Researcher: The target is flagellin from Bacillota: MRINHNIQALNAYRNLNQTMNDTSKSLEKLSSGLRINRAADDAAGLAISEKMRSQIRGLEMAERNALDGISLIQTAEGALASTHDILQRMRELAVQSSNGTLEPEDREAIQAEADALTEEIDRIAETTQFNNKVLMDGTAASGFLFQIGANQGEDITLTLENMDAGSLGISGLALDSATPSGAITTIDTAIERVSEQRSKLGAFQNRLEHTVTNLQSANENLTAAESRIRDLDMAKEMSQFTRNNILNQAGQAMLAQANQLPQGILQLLQ

The starting minibinder is: MEEMIRRLERLIAKADRLLAEAAEIIEEAAERGDLLGEARALERYVKIVEAKIKFEKLKEEAEALRAELERHRHQ

Co-folded model of the target and the binder:
């Protein structure tokens, strides 16, 4: 790999490296926290917080956004599959046109079909859309941002290349016997670009599907835990009130009998 | 650039391993009725997911920067 000494590229590299290092340090703290968690006496109270409720709402939105991303990708893949099939047909026509025994009228028919297929590729690029946003006409080159986490920076960007006939290099392609190998090569290049875009979308979809699985698991378990912890906070306040009353009263028998709490809840209030 | 991308791949794999470990801790805490242990493990699970998302984003940005540098090398 060769690093360009351009100031913008150097600053981009530094920012990536800094963020990676900071996130790695956070991950190491989480790893250490899991070890303490497993040690059985992590008895420090966890107050039910608006932080947990905010995380639940954020995870629900993030899951929806990831599912939208998957739907967008599937729409784009369907269109690219059609474009790929059209390009394969154009390749067949280019091979057919290389046959020296063709009549001029047959060559005109082949060219007319190739021109119609080129127009269909343009139509697909111009009309394929998700939520009224065209996907493959070049306007999506800056990308679609999907917020897939609850916090800033927890997002992912999908970029989509222009897939019209001009961008694929096949606009105005002439299929005559003088240059049939050049047309075949041009079409093969276009097929490779479509195949590369499809591969990118497949990899991106796989990442989103894994993210959805993690988000669903986290949201389900966090919602259940938040409900149990909310009940514990109420029991903790009652336990503190009960303990204070024991200290202020001379007789303990009446209070202990009136305020017995489940053993598990008392353990959690430490 | 290739070293940063490889490191990010390793960090993503580590995050996945920690997610599996946190899931075990959550399940163990739930089985023994340890509500605070369960809640802490769940909080850590969510934060590991968030870290994994950041690593995935950084990996895509690094891959885009690598592609940009490759184009300049071919000029």
């Amino acid at each position: 790999m060769r690093i360009n000494h351009n100031i913008q590229a150097l600053n981009a590299y530094r920012n990536l490296n800094q963020t990676m290092n900071d996130t790695s340090k956070s991950l190491e703290k989480l790893s250490s926290g899991l070890r303490i968690n497993r040690a059985a006496d992590d008895a420090a109270g966890l107050a039910i917080s608006e932080k947990m409720r905010s995380q639940i709402r954020g995870l629900e939105m993030a899951e929806r956004n990831a599912l939208d991303g998957i739907s967008l990708i599937q729409t784009a893949e369907g269109a690219l599959a059609s474009t790929h099939d059209i390009l394969q047909r154009m390749r067949e026509l280019a091979v057919q046109s290389s046959n020296g025994t063709l009549e001029p009228e047959d060559r005109e028919a082949i060219q007319a079909e190739a021109d119609a297929l080129t127009e269909e590729i343009d139509r697909i690029a111009e009309t394929t859309q998700f939520n009224n946003k065209v996907l493959m006409d070049g306007t999506a080159a800056s990308g679609f941002l999907f917020q897939i986490g609850a916090n800033q920076g927890e997002d992912i960007t999908l970029t989509l290349e222009n897939m019209d006939a001009g961008s694929l290099g096949i606009s105005g392609l002439a299929l005559d016997s003088a240059t049939p190998s050049g047309a075949i090569t041009t079409i093969d290049t276009a097929i490779e670009r479509v195949s590369e875009q499809r591969s990118k979308l497949g990899a991106f979809q796989n990442r989103l599907e894994h993210t959805v699985t993690n988000l669903q698991s986290a949201n389900e378990n966090l919602t259940a835990a938040e409900s149990r912890i909310r009940d514990l906070d109420m029991a903790k306040e009652m336990s503190q009130f009960t303990r204070n009353n024991i200290l202020n009263q001379a007789g303990q028998a009446m209070l202990a009998q009136a305020n017995q709490l489940p053993q598990g809840i008392l353990q959690l209030l430490q | 650039m290739e070293e940063m991308i490889r490191r990010l791949e390793r960090l993503i794999a580590k995050a996945d391993r920690l997610l599996a470990e946190a899931a075990e801790i959550i399940e163990e805490a739930a089985e023994r009725g340890d509500l605070l242990g369960e809640a802490r493990a769940l909080e850590r699970y969510v934060k590991i997911v968030e870290a994994k998302i950041k690593f995935e984003k950084l990996k895509e940005e690094a891959e885009a920067l690598r592609a940009e540098l490759e184009r300049h090398r071919h000029q």

Modeller: All structures and outcomes here are computed predictions, not measurements, and real binding may differ.

Researcher: What does K57E do in the binder's second helix?

Modeller: It is predicted to be tolerated, ranking about level with the starting design, which stays the best so far. Lys57 forms a salt bridge with target Asp155, whereas Glu57 finds no lasting partner, and binder Lys54 loses contact with target Glu154. The contacts don't explain why these losses cost so little.

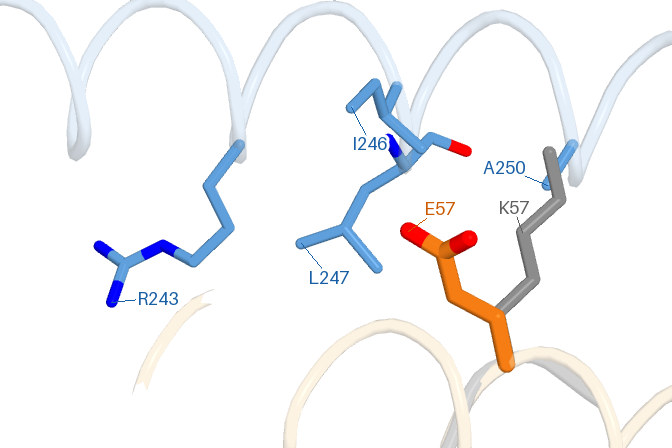
K57E with the old binder laid onto the new pose, showing the old side chain in gray, the new in orange, and target Arg243, Ile246, Leu247 and Ala250 in blue. Throughout, dashed lines are the polar contacts of just the one model drawn; the text follows the consensus of the predictions, so the two can differ.

Researcher: And L8Y+L36V, one mutation in each helix?

Modeller: This mutant ranks worse. Binder Leu8 originally rests against target Met20, and Leu36 against target Gly45. The mutant cannot be placed reliably, so its contacts are unknown, and neither the larger tyrosine nor the shorter valine can be singled out.

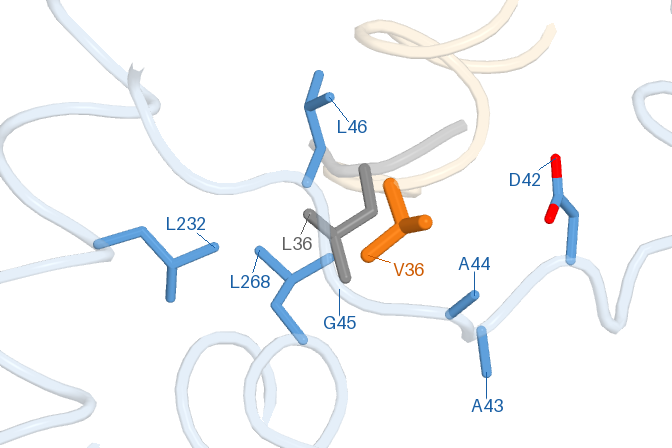
L36V, with the mutant laid onto the earlier pose, near target Asp42, Gly45 and Leu46.

Researcher: How does A22N+L65V fare?

Modeller: Predicted affinity decreases. Ala22 in the binder's first helix touches target Leu34, while Leu65 in the second meets target Ala12 and Tyr13. Asparagine and valine both favor helices less than the residues they replace, which may matter, but the new pose is too uncertain to interpret.

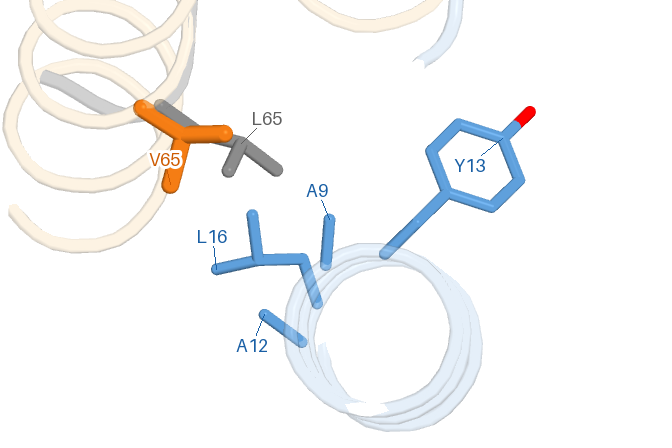
L65V, with the mutant laid onto the earlier pose, near target Ala9, Ala12, Tyr13 and Leu16.

Researcher: What about R7H+K14H+I25W+L36S?

Modeller: It is expected to be a weaker binder, so the starting design stays. In the binder's first helix, Arg7 hydrogen-bonds to target Asn21, Lys14 pairs with target Glu28, and Ile25 lies against target Leu34, Asn37 and Arg38. Shorter, mostly neutral histidines might not sustain those polar links. With Leu36 also replaced and no dependable pose, the cause remains open.

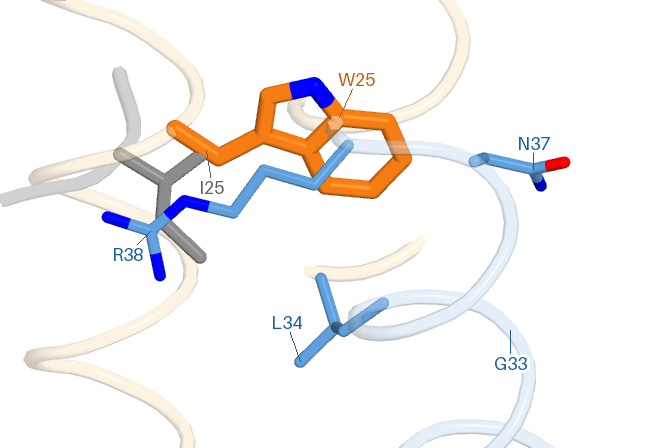
I25W beside target Gly33, Leu34, Asn37 and Arg38.

Researcher: What happens with L36Y+E56Y in the second helix?

Modeller: Predicted affinity increases, making this the best design so far. Where Leu36 meets only target Gly45, Tyr36 reaches target Ala43, Leu46 and Ile229 and hydrogen-bonds to Asp233. Tyr56 gives up the glutamate's salt bridge with target Arg207 but still lies against it. Broad rings with polar tips may suit these mixed surfaces, though the two contributions cannot be separated.

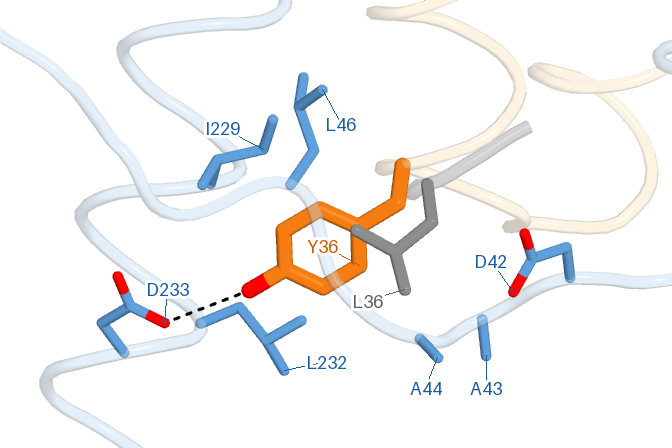
L36Y among target Ala43, Leu46, Ile229 and Asp233.

Researcher: Suppose L8F+A39F is added to that.

Modeller: The pair is predicted to be damaging. Binder Leu8 contacts target Met20, and Ala39, on the second helix, contacts target Met52. Phenylalanine may be too bulky at either site, but there is no trustworthy pose to confirm crowding.

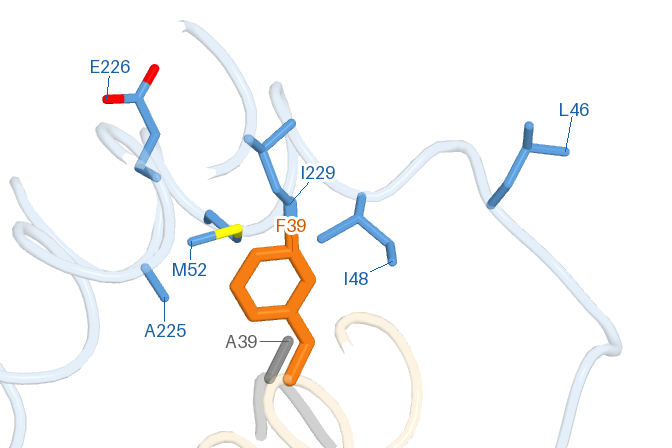
A39F near target Ile48, Met52, Ala225 and Ile229.

Researcher: How about L42A+R44I+K47R+H72E, all in the second helix?

Modeller: This mutant ranks better, and all four mutations carry forward. Ile44 loses the arginine's hydrogen bonds to target Gly33 and Asn37 but keeps its packing against Leu30, Gly33 and Leu34, a patch that plausibly prefers a nonpolar partner. Ala42 still touches target Asn221 and Leu222, and Arg47 stays on target Leu30, near the like-charged Lys51. Glu72 hydrogen-bonds to target His5, which His72 simply touches. Elsewhere, binder Glu21 gains a salt bridge with target Arg35, while binder Glu24 loses one with target Arg38. No single mutation can take the credit.

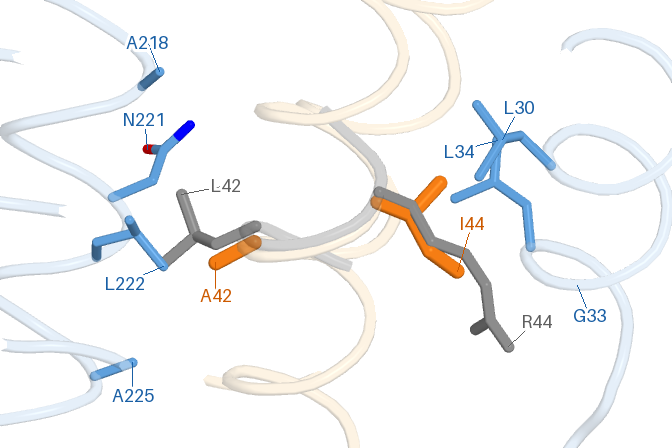
R44I and L42A with target Leu30, Gly33, Leu34, Asn221 and Leu222.

Researcher: What is the effect of I26T+K57Q?

Modeller: It is predicted to diminish binding. Ile26 in the binder's first helix leans on target Asn221, while the smaller threonine holds no consistent contact. Gln57 trades the salt bridge with target Asp155 for hydrogen bonds to the backbone of Gly153 and Asp155. Either loss could be responsible.

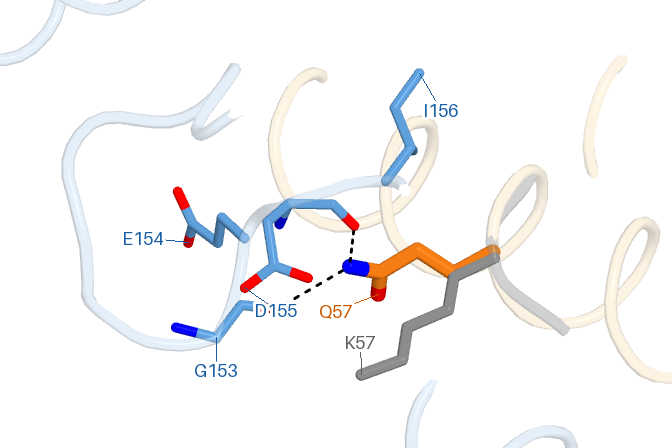
K57Q beside target Gly153, Glu154, Asp155 and Ile156.

Researcher: And L35I+Y45H+E50H, along the second helix?

Modeller: Together they are predicted to boost binding, giving a new best design so far. Glu50 hydrogen-bonds to target Asn151 but sits close to the negative Glu154. His50 instead hydrogen-bonds to target Glu154 and the Ala150 backbone, and nestles against that loop, so it may relieve repulsion. His45 keeps the tyrosine's contacts with target Ser217 and Ala218 and adds a hydrogen bond to Asn221. Ile35 retains target Arg228 and exchanges Leu232 for Ile229. Any of these could contribute.

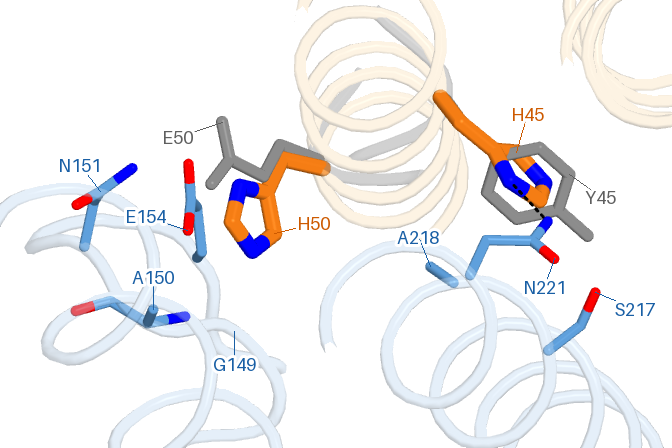
E50H and Y45H with target Ala150, Glu154, Ser217, Ala218 and Asn221.

Researcher: Where does H50Q+E61F land?

Modeller: It ranks worse. Gln50 still touches target Glu154 but lacks the histidine's hydrogen bonds and its packing against target Gly149 and Ala150. Farther along the helix, Phe61 keeps target Leu16 and adds Ala12, while binder Leu65 loses target Tyr13. The loop may need more than an uncharged partner, although the second mutation clouds that inference.

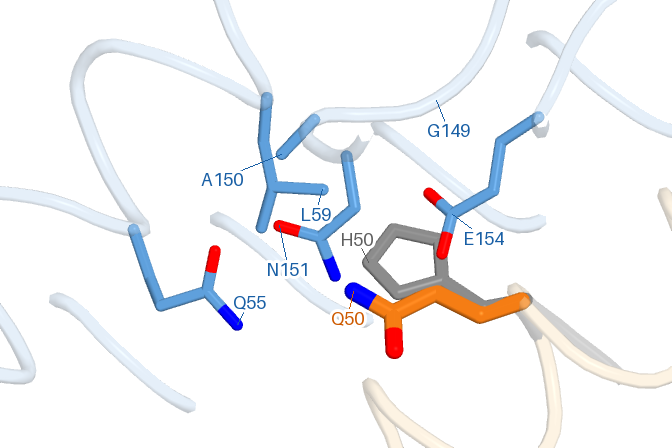
H50Q near target Gly149, Ala150, Asn151 and Glu154.

Researcher: What does K57Q do alone?

Modeller: Predicted affinity decreases. Hydrogen bonds to target Gly153 and Asp155 again replace the salt bridge, and binder Leu58 loses its contact with target Leu16. This suggests that a positive charge is useful here in this design. It cannot be a universal requirement, since K57E is tolerated in the starting design.

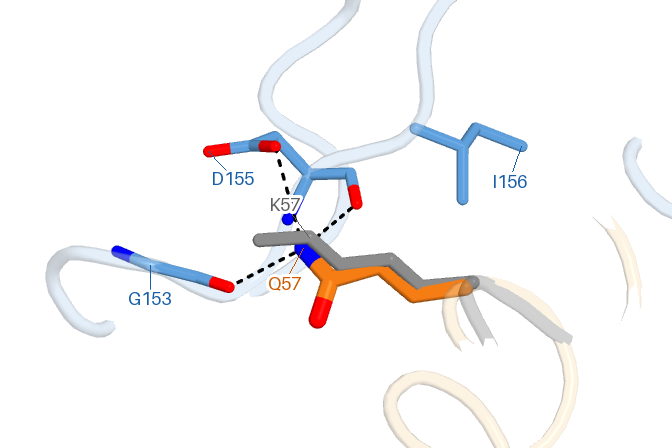
K57Q with target Gly153, Asp155 and Ile156.

Researcher: What about E43M in the second helix?

Modeller: This mutant is expected to be a stronger binder and becomes the best design so far. Glu43 forms a salt bridge with target Lys51, whereas Met43 settles against target Met52, Gln55 and Leu222. A flexible, nonpolar chain probably fills this largely hydrophobic spot well enough to outweigh losing both that bridge and the one between binder Glu28 and target Arg38.

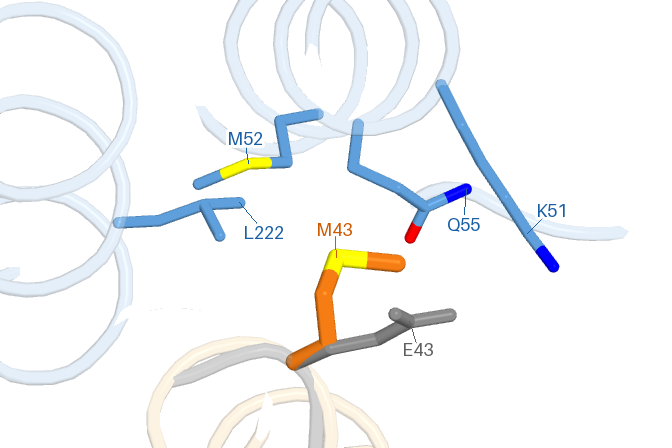
E43M among target Lys51, Met52, Gln55 and Leu222.

Researcher: How does Y56K compare?

Modeller: It ranks far worse. Tyr56 lies against target Arg207, but Lys56 only grazes target Arg207 and His210. The salt bridges from binder Glu63 to target Arg207 and from binder Glu21 to target Arg35 also disappear. The likely problem is removing a broad packing surface while putting a positive charge beside an arginine.

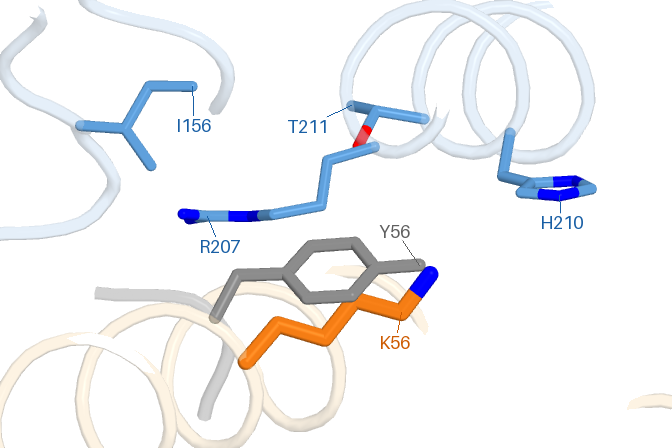
Y56K near target Ile156, Arg207, His210 and Thr211.

Researcher: What comes of E38Q+I44V+V46E in the same helix?

Modeller: Predicted affinity decreases sharply. Val46 sits against target Leu59 and Leu222; Glu46 hydrogen-bonds to target Gln55 but brings a charge against those leucines, which is probably costly. Gln38 reduces a salt bridge with target Arg228 to a hydrogen bond, and the shorter Val44 loses target Gly33. Binder His45 and His50 each lose a hydrogen bond too. The blame may be shared.

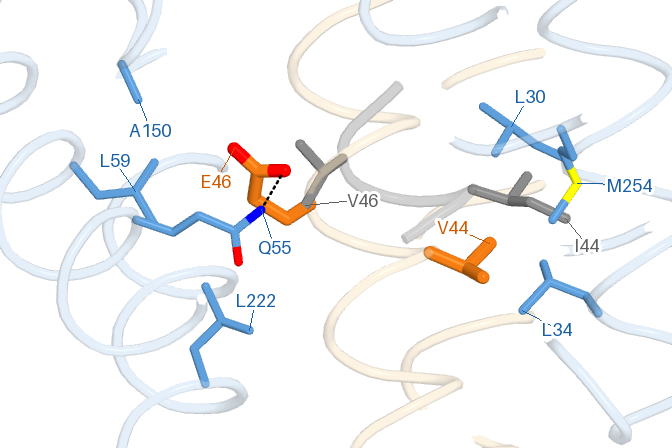
V46E and I44V with target Leu30, Leu34, Gln55, Leu59 and Leu222.

Researcher: And E21A+A22R+A39R+E60I, across both helices?

Modeller: This set is predicted to be severely damaging. Ala21 gives up the glutamate's contact with target Leu34 and its salt bridge with Arg35. Arg22 swaps packing against target Leu34 for a hydrogen bond to the Leu30 backbone. Arg39 keeps target Met52 and Ile229 and adds Ile48, placing a large charged group in greasy surroundings that probably suit it poorly. Ile60 retains target Phe204 and adds Ile156. The individual effects are unresolved.

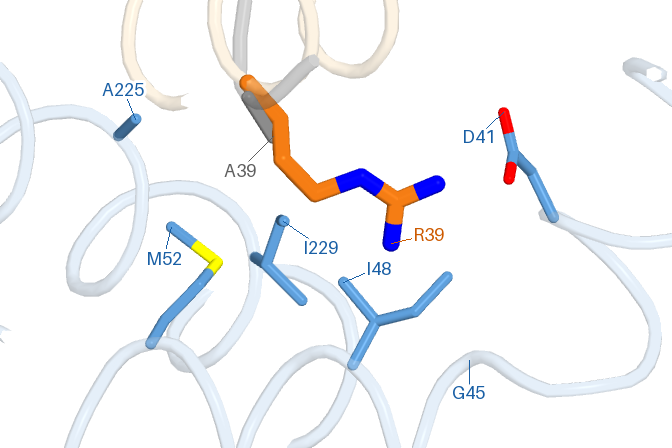
A39R among target Ile48, Met52, Ala225 and Ile229.

Researcher: Which design is best overall?

Modeller: The one carrying L35I+L36Y+L42A+E43M+R44I+Y45H+K47R+E50H+E56Y+H72E. It ranks far better than the start, and its interface is predicted with confidence.

Its sequence is: MEEMIRRLERLIAKADRLLAEAAEIIEEAAERGDIYGEARAAMIHVRIVHAKIKFYKLKEEAEALRAELERERHQ

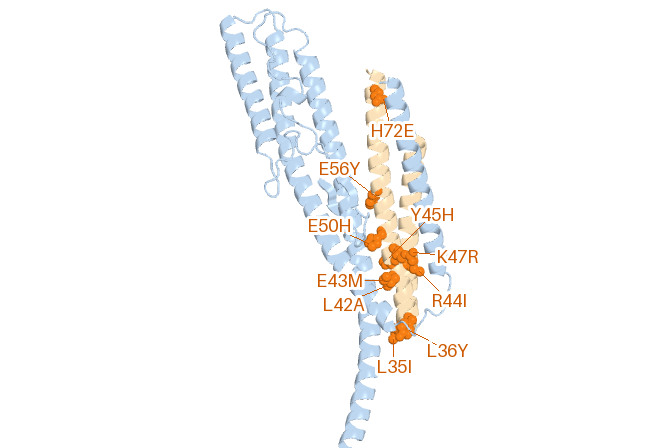
The final complex, with the target in pale blue, the binder in pale orange, and side chains that differ from the start as orange spheres.

Researcher: What does this target want from a binder?

Modeller: The predictions favor an extended nonpolar face. Binder Met4, Leu8, Leu11, Leu18, Ile44, Ile48, Phe55 and Leu58 cover the target helix from Tyr13 to Leu34, though most are never varied. Small Ala39 and hydrophobic Met43 and Val46 meet the target patch around Met52, Leu59 and Leu222. Single mutations give the clearest support to methionine at 43, tyrosine over lysine at 56, facing target Arg207, and, depending on the design, lysine at 57, facing target Asp155.

Combined mutations suggest tyrosine at binder position 36, hydrogen-bonding histidines at 45 and 50, and glutamates at 21 and 38 opposite target Arg35 and Arg228. The predictions argue against lysine at 56 and, less certainly, against bulky residues at 39, aromatic rings at 8, larger polar residues at 22, and a negative charge at 46.